Student: How does an antibody grip a site where greasy side chains lie among charged ones? The target is subunit IIA of a PTS sugar transporter from Aerococcus.

Target sequence: MNPSFEGLVSYYPIESVKDRFTVYEKFEKVCQKHQIIDKDYRLSNEFLKREEAGDIEIAPGVVMPHWKDSKILESKIIISPLRPSLAKWNEEIDEVVLVIAVIIKENENETTLKQIISFIQALAKEDFINQLLNGEDFEK

Starting antibody Fv: VH: QVQLQESGAEVMKPGASVKISCKATGYTLTMQPLEWVKQRPGHGLEWIGEILAGLDYTYYNEKFKGKATFTADTSSNTAYMQLSSLTSEDSAVYYCARFTFLANYWGQGTTLTVSS VL: DIELTQSPATLSVTPGDSVSLSCRASQSVGSDLHWYQQKSHESPRLLIKYASKSASGIPSRFSGSGSGTDFTLSINSVETEDFGMYFCQQIESLPYTFGGGTKLEIK

The predicted pose of the binder on its target:
């Protein structure tokens, strides 16, 4: 899999992972590679902290780990279908088929913020969630 | 598990301002919208607008521009709505709410009475 | 703004009757329409989401249908606890809007 990491939204299918820790580590590594975060920044730990603050499940089988920090260099939305799904995500969330990571730079510019806001507003809509679940179209 | 707890009932004089709070538990206000809704007897439910606190975003229904102002304190996970220049038409129950694909959550409502 | 028109404004029925409540949108909202029940002195309670999907914990006697502009909430065999106000809400576009409501009352 060789997804483009240009722009705000990237499609990043994840294959054959055993648990959510591996998913978060893959996000951390791809973000370090593309200079979304510094090489010493442990994004995976911040996503785990986010889970402690409350619910990340936004639709059946869809979770949205998200984090905003001054050490994030570029805002990014990563759309990651899991192939195959994970039968159990954590103690509160069972099967997960799609992970949407939202990573926000502090003091982001207005144009990028509007794009992020539009994406989050669209998550309230049934047809957008269904489109994300059927995700192969995003490769284009 | 998600709960929205609003501040208590208010009795105010015309021309004053009031600030209603909505404390959220079980989720964070930073990346998920919080909605405000007004209900007067005989007038049904009116959506006032929404705030996405972590993204510096507010949206106001045109009917409430200049009347309502949304703020939030992300460290206490609490949203606020200020109503200004109160009149008797502002007497209503005010709800904070969260509308998601999975579920909708509503605060218990804050009754505002504006009387001279 | 998308106007939602609910009819009838009041529906008087005897427990055991089956009823249908209408919500009509001024333009298409796809399936982005919710139905709420509200009893006196309570917050609205979500009954039906996305036109036809039952919310968690809602009795099976409540069902929804429709898409686009015309929507129906059906209550099969009304029970005494069902009397109260019923609202539709669209979430297709900002500003979100609610219908004026239908009062379901005992005949």
């Amino acid at each position: 899999m060789n997804p483009s990491f240009e722009g705000l939204v990237s499609y990043y299918p994840i294959e054959s992972v055993k648990d959510r820790f591996t998913v978060y580590e893959k996000f951390e590594k791809v973000c370090q590679k593309h200079q979304i975060i510094d090489k010493d920044y442990r994004l995976s730990n911040e996503f785990l902290k986010r889970e402690e603050a409350g619910d990340i499940e936004i639709a059946p089988g869809v979770v949205m780990p998200h984090w905003k920090d001054s050490k994030i260099l570029e805002s990014k939305i990563i759309i990651s279908p899991l192939r195959p799904s994970l039968a159990k995500w954590n103690e509160e969330i069972d099967e997960v088929v799609l992970v949407i990571a939202v990573i926000i730079k502090e003091n982001e510019n207005e144009t990028t913020l509007k794009q992020i806001i539009s994406f989050i507003q669209a998550l309230a809509k049934e047809d957008f969630i269904n489109q994300l679940l059927n995700g192969e179209d995003f490769e284009k | 598990q998600v709960q929205l707890q609003e501040s208590g009932a208010e009795v105010m004089k015309p021309g004053a301002s009031v600030k209603i709070s909505c404390k959220a538990t079980g989720y964070t206000l930073t990346m998920q919208p919080l909605e405000w809704v007004k209900q007067r007897p005989g007038h049904g439910l009116e959506w006032i607008g929404e705030i996405l606190a972590g993204l510096d975003y507010t949206y106001y229904n045109e009917k409430f521009k200049g009347k309502a102002t949304f703020t939030a304190d992300t460290s206490s996970n609490t949203a606020y709505m200020q109503l200004s220049s109160l009149t008797s038409e502002d007497s209503a129950v005010y709800y904070c709410a969260r509308f998601t694909f999975l579920a909708n959550y509503w605060g218990q409502g804050t009754t505002l009475t504006v009387s001279s | 703004d998308i106007e939602l028109t609910q009819s009838p404004a009041t529906l008087s029925v005897t427990p055991g009757d089956s009823v249908s409540l209408s919500c009509r949108a001024s333009q298409s909202v796809g399936s982005d329409l919710h139905w709420y029940q509200q009893k006196s002195h309570e917050s609205p309670r979500l009954l039906i989401k996305y036109a036809s999907k039952s919310a968690s914990g809602i009795p099976s006697r409540f069902s929804g249908s429709g898409s686009g502009t015309d929507f129906t909430l059906s209550i099969n065999s009304v029970e005494t606890e069902d009397f109260g106000m019923y609202f539709c809400q669209q979430i297709e576009s900002l500003p979100y809007t609610f219908g004026g409501g239908t009062k379901l009352e005992i005949k």

Tutor: It has to cover nonpolar surface without stranding polar groups away from water. All structures and binding effects here come from computation, not from experiment. Residues are numbered sequentially along each chain; binder residues carry VH or VL, and the rest are the target's.

Student: Is VH G26D with P33V harmful or helpful to the complex?

Tutor: Harmful, by prediction. VH Gly26 makes a backbone hydrogen bond with Asp55, which aspartate loses, and VH Pro33 rests against Ile120, which valine only grazes. VH Leu55 also leaves Ile116. Either mutation could be responsible, and we keep the starting design.

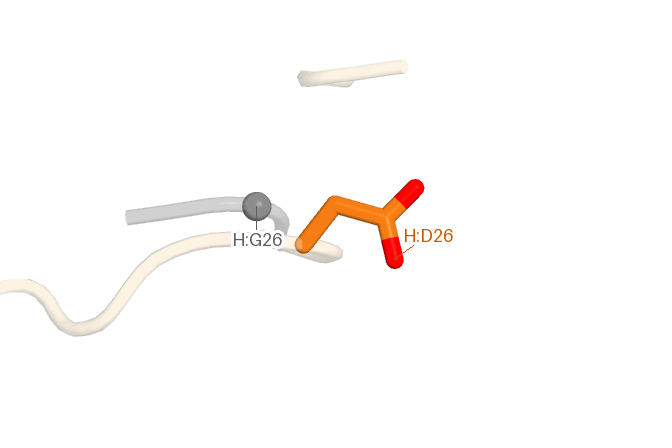
VH G26D, with no target residue near enough to draw; close-ups show old side chains in gray, new ones in orange and target residues in blue. Only one of the repeated predictions is pictured each time, with dashes for its possible hydrogen bonds; only those that persist from model to model count as bonds in the text.

Student: Is it true that VH T30D with T100S would leave binding unaffected?

Tutor: No, predicted binding rises, making this the best design so far. The mutated positions explain little: VH residue 30 skims His66 before and after, and VH residue 100 has no lasting contact. Nearby, VH Thr28 gains a hydrogen bond to Arg50, and VH Gln32 replaces VH Gly26 in bonding to the Asp55 backbone. The effect may be indirect.

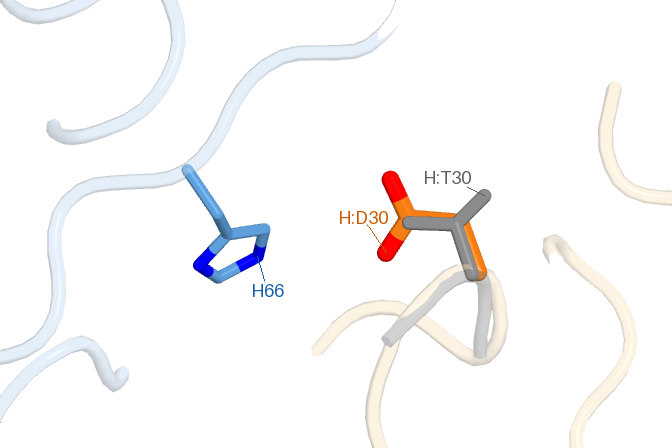
VH T30D beside the target's His66.

Student: Is this binder improved by VH G26K, D30Y and Y57R with VL D32L?

Tutor: It appears not; predicted binding is far worse, with no reliable pose to inspect. VH Tyr57, in CDR-H2, had lain against Ile117 and hydrogen-bonded to Gln121, while the other positions made only glancing contact. Arginine may suit that nonpolar surface poorly, but the mutations cannot be separated.

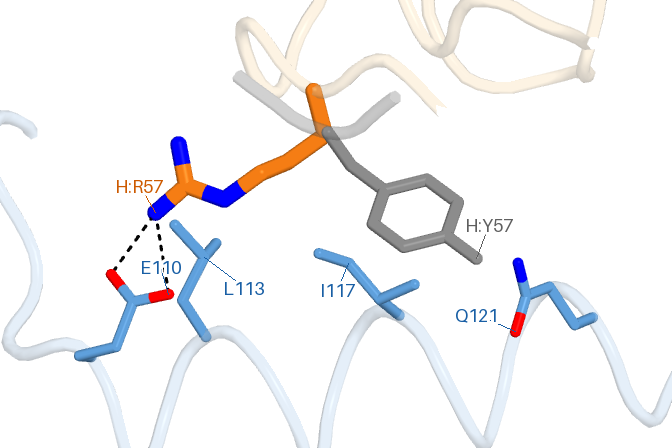
VH Y57R with the target's Glu110, Leu113, Ile117 and Gln121.

Student: How would VH N104A change the interaction?

Tutor: It likely wouldn't change it. Neither asparagine nor alanine at this CDR-H3 position holds a steady contact, and the bond to the Asp55 backbone merely passes from VH Gln32 back to VH Gly26. We keep the asparagine.

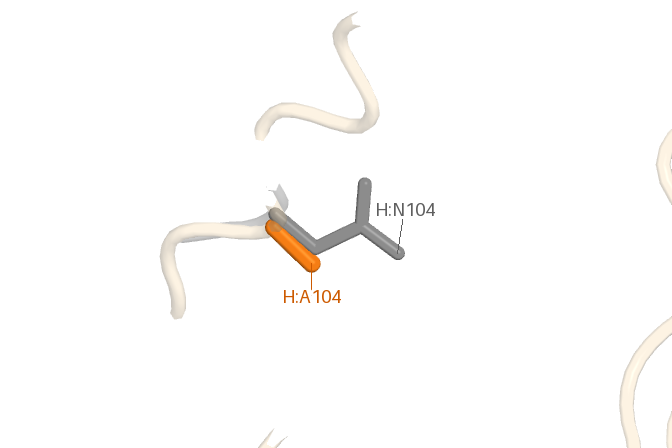
VH N104A, with no target residue within drawing range.

Student: Is VH F101L harmful or helpful?

Tutor: Neither; it is computed to be roughly neutral. In CDR-H3, phenylalanine lies against Ala59, Pro60, Glu126 and Ile129. Leucine gives up Pro60 but adds Ala124 and Lys125, while VL Ser31 loses its hydrogen bond to Glu126. This spot seems to accept either hydrophobic shape, and the best design so far stands.

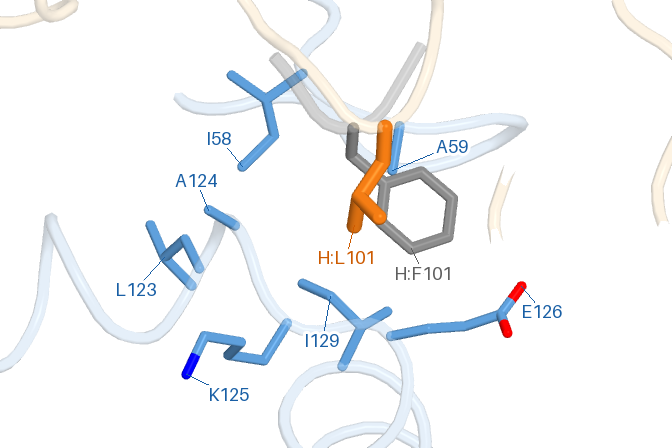
VH F101L among target residues including Ala59, Ala124, Lys125, Glu126 and Ile129.

Student: Is it true that VL I91R with E92D would leave binding unaffected?

Tutor: Yes, essentially unaffected in the prediction. In CDR-L3, arginine makes a backbone hydrogen bond with Lys125, which isoleucine only brushed, and aspartate preserves glutamate's bond there. VL Asp32 gains a salt bridge to Lys125, but VH Pro33 comes off Ile120 and VH Gln32 loses its bond to Asp55. Gains and losses may cancel, and neither mutation is kept.

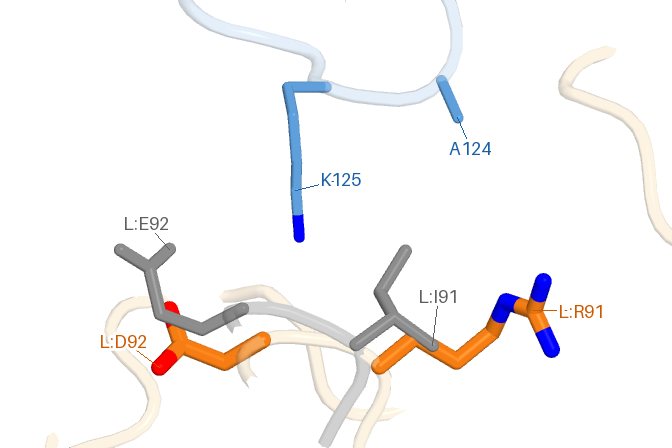
VL I91R and E92D near the target's Ala124 and Lys125.

Student: Is the binder improved by VH G26A with L55N?

Tutor: It appears not; modelled binding falls sharply, and no pose can be trusted. VH Gly26 was making little contact, whereas VH Leu55 sat against Leu113, Ile116 and Ile117 on a target helix. An amide would find few hydrogen-bond partners among those side chains, so I suspect L55N, though it is not tested alone.

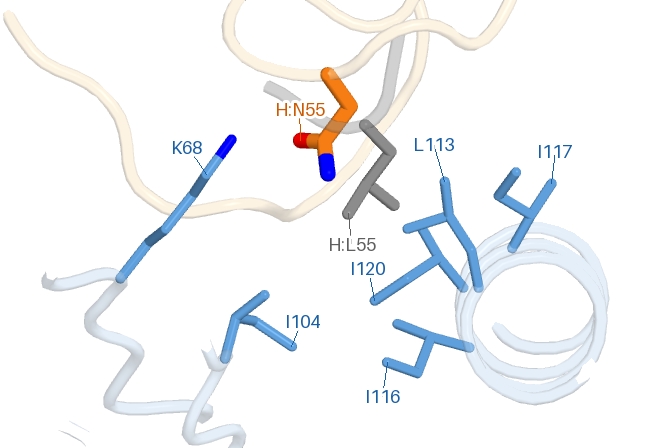
VH L55N laid onto the earlier design's pose, near target residues including Ile104, Leu113, Ile116 and Ile117.

Student: How would VH Y27Q, D30T, Q32E and Y57D change the interaction?

Tutor: They are predicted to weaken it greatly, again leaving no dependable pose. VH Tyr27 and VH Gln32 both touched Asp55, which could repel the new glutamate. VH Asp30 only skimmed His66, but replacing VH Tyr57 trades a ring on Ile117 for a charge that is costly to bury. These are possibilities only.

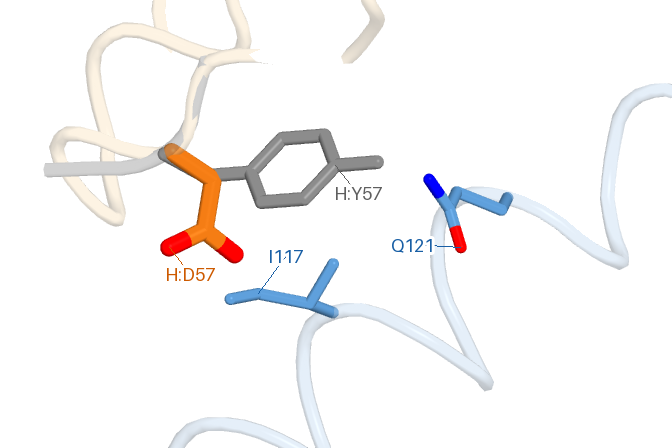
VH Y57D laid onto the earlier design's pose, beside the target's Ile117 and Gln121.

Student: Is VH P33F harmful or helpful?

Tutor: Helpful, the prediction says, and it becomes the best design so far. Proline touched Ile120; phenylalanine covers both Ile120 and Gln121, and VH Met31 moves onto Ile120 as well. The gain comes despite lost hydrogen bonds to Arg50 and Asp55, and despite VL Asp32 approaching the like-charged Asp127. Fuller burial of the helix face probably outweighs those costs.

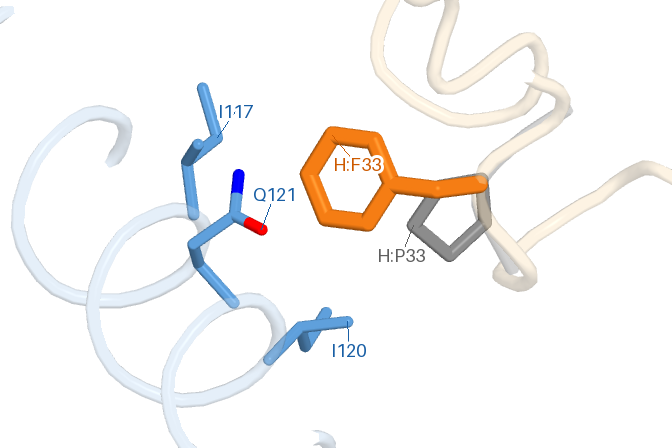
VH P33F with the target's Ile117, Ile120 and Gln121.

Student: Is it true that VL D32Y would leave binding unaffected?

Tutor: No, binding is expected to drop. In CDR-L1, tyrosine keeps aspartate's contact with Lys125, removes the like-charge pairing, and hydrogen-bonds to Asp127 and the Glu126 backbone. That sounds favorable, so the local contacts don't explain the result. Elsewhere, VH Met31 leaves Ile120 and VL Ser31 loses its bond to Glu126, which may matter more. The aspartate stays.

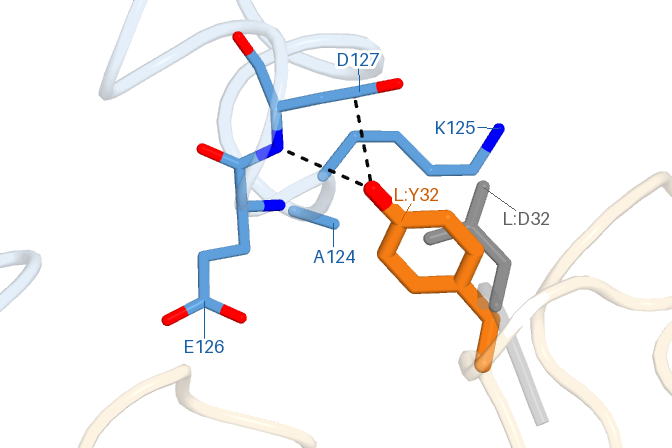
VL D32Y with the target's Ala124, Lys125, Glu126 and Asp127.

Student: Is the binder improved by VH M31L, Q32F, Y57F and F101L?

Tutor: It appears so in the prediction, and this mutant is now the best design so far. VH Leu31 keeps methionine's contacts with His66, Ile104 and Ile120 and adds Val102. VH Phe32 settles against Ile58, Met64 and His66, where glutamine hardly reached the target. VH Phe57 stays on Ile117, and VH Leu101 repeats the contacts it made earlier. Wider nonpolar coverage by CDR-H1 is a plausible cause, since F101L alone was neutral, but no single mutation can take the credit.

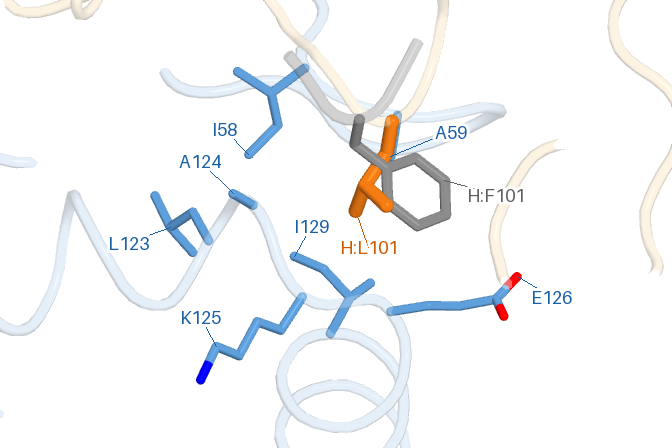
VH F101L with target residues including Ile58, Ala59, Ala124, Glu126 and Ile129.

Student: How would VH L31V, F33L, L52W and L102I change the interaction?

Tutor: They would weaken it substantially, by prediction. VH Val31 abandons leucine's hydrophobic patch for Asp55 and Ile56, and VH Leu33 holds Ile120 but not Gln121. VH Trp52 extends beyond Ile120 to Met64 and His66, while VH Ile102 trades Glu57 and Pro60 for Ile58. CDR-H1 also loses hydrogen bonds to Ala53 and Asp55. Every replacement is hydrophobic, which suggests that shape matters too.

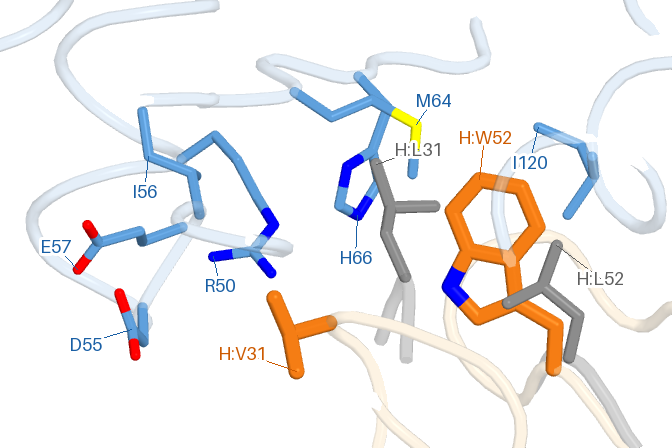
VH L31V and L52W, with the old binder laid onto the new pose, near target residues including Asp55, Ile56, Met64, His66 and Ile120.

Student: Is VH F57L harmful or helpful?

Tutor: Very harmful in the model. Phenylalanine lay on Ile117; leucine contacts Ile104 and Leu113 instead, and the whole pose shifts, breaking CDR-H1's hydrogen bonds to Ala53 and Asp55. With only one mutation involved, and tyrosine also tolerated here, I infer that a flat ring helps seat the antibody. We keep phenylalanine.

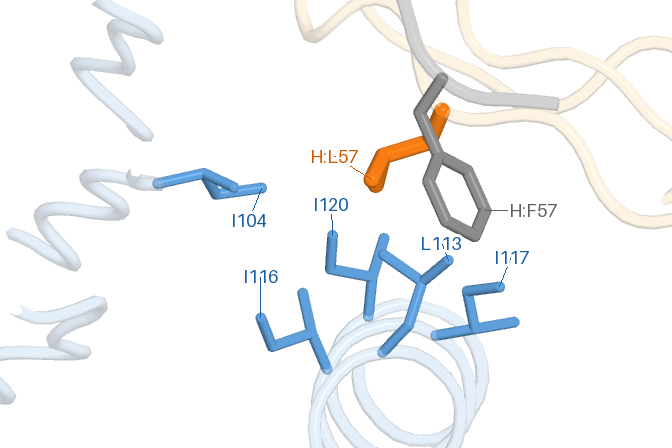
VH F57L, with the old binder laid onto the new pose, near target residues including Ile104, Leu113 and Ile117.

Student: Is it true that VH D30T with F33G would leave binding unaffected?

Tutor: No, predicted binding drops steeply. In the best design so far, VH Asp30 forms a salt bridge with Arg50 and a hydrogen bond with His66; threonine keeps only the hydrogen bond. Glycine loses VH Phe33's hold on Ile120 and Gln121 entirely. Both losses may contribute.

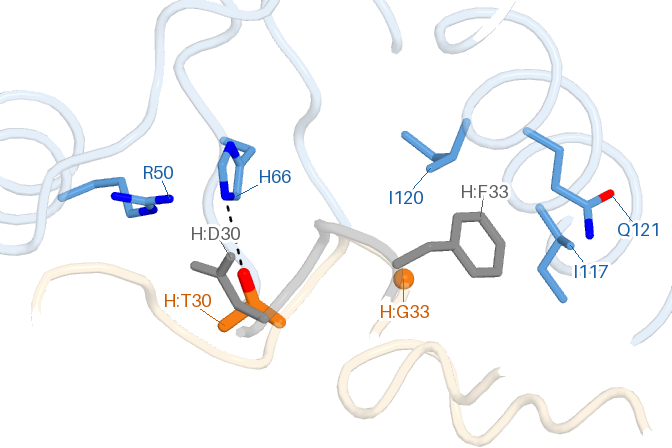
VH D30T and F33G with the target's Arg50, His66, Ile117, Ile120 and Gln121.

Student: Which design comes out on top?

Tutor: The one carrying VH T30D, M31L, Q32F, P33F, Y57F, T100S and F101L, with VL unchanged. It is predicted to bind far better than the start, with a confidently modelled interface.

Final sequence: VH: QVQLQESGAEVMKPGASVKISCKATGYTLDLFFLEWVKQRPGHGLEWIGEILAGLDFTYYNEKFKGKATFTADTSSNTAYMQLSSLTSEDSAVYYCARFSLLANYWGQGTTLTVSS VL: DIELTQSPATLSVTPGDSVSLSCRASQSVGSDLHWYQQKSHESPRLLIKYASKSASGIPSRFSGSGSGTDFTLSINSVETEDFGMYFCQQIESLPYTFGGGTKLEIK

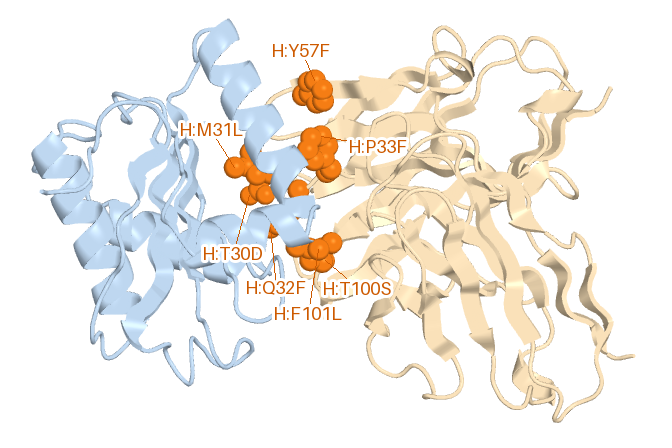
The final complex, with the target in pale blue, the binder in pale orange and side chains that differ from the start as orange spheres.

Student: So what does this target want from a binder?

Tutor: The predictions favor well-fitted hydrophobic side chains at the center. The clearest evidence is for aromatic rings at VH 33, over Ile120 and Gln121, and at VH 57, on Ile117. The favored design also has leucines at VH 31, 52 and 55 covering Val102, Ile104, Leu113 and Ile120, and VH Phe32 against Ile58 and Met64. VH 101 accepts leucine or phenylalanine, beside VH Leu102 on Ala59 and Pro60.

Around that center, it pairs VH Asp30 with Arg50, VH Arg98 with Asp55, VH Glu50 with Gln121 and VL Lys53 with Glu126, though these pairs are not tested individually.

The predictions argue against leucine at VH 57 and tyrosine at VL 32. Less directly, from combined mutants, they discourage charge at VH 57, a polar residue at VH 55, shrinking VH Phe33 and replacing VH Gly26. Extra polar contacts around Lys125 and Asp127 bring no predicted gain in these mutants, so the fit over the nonpolar surface comes first.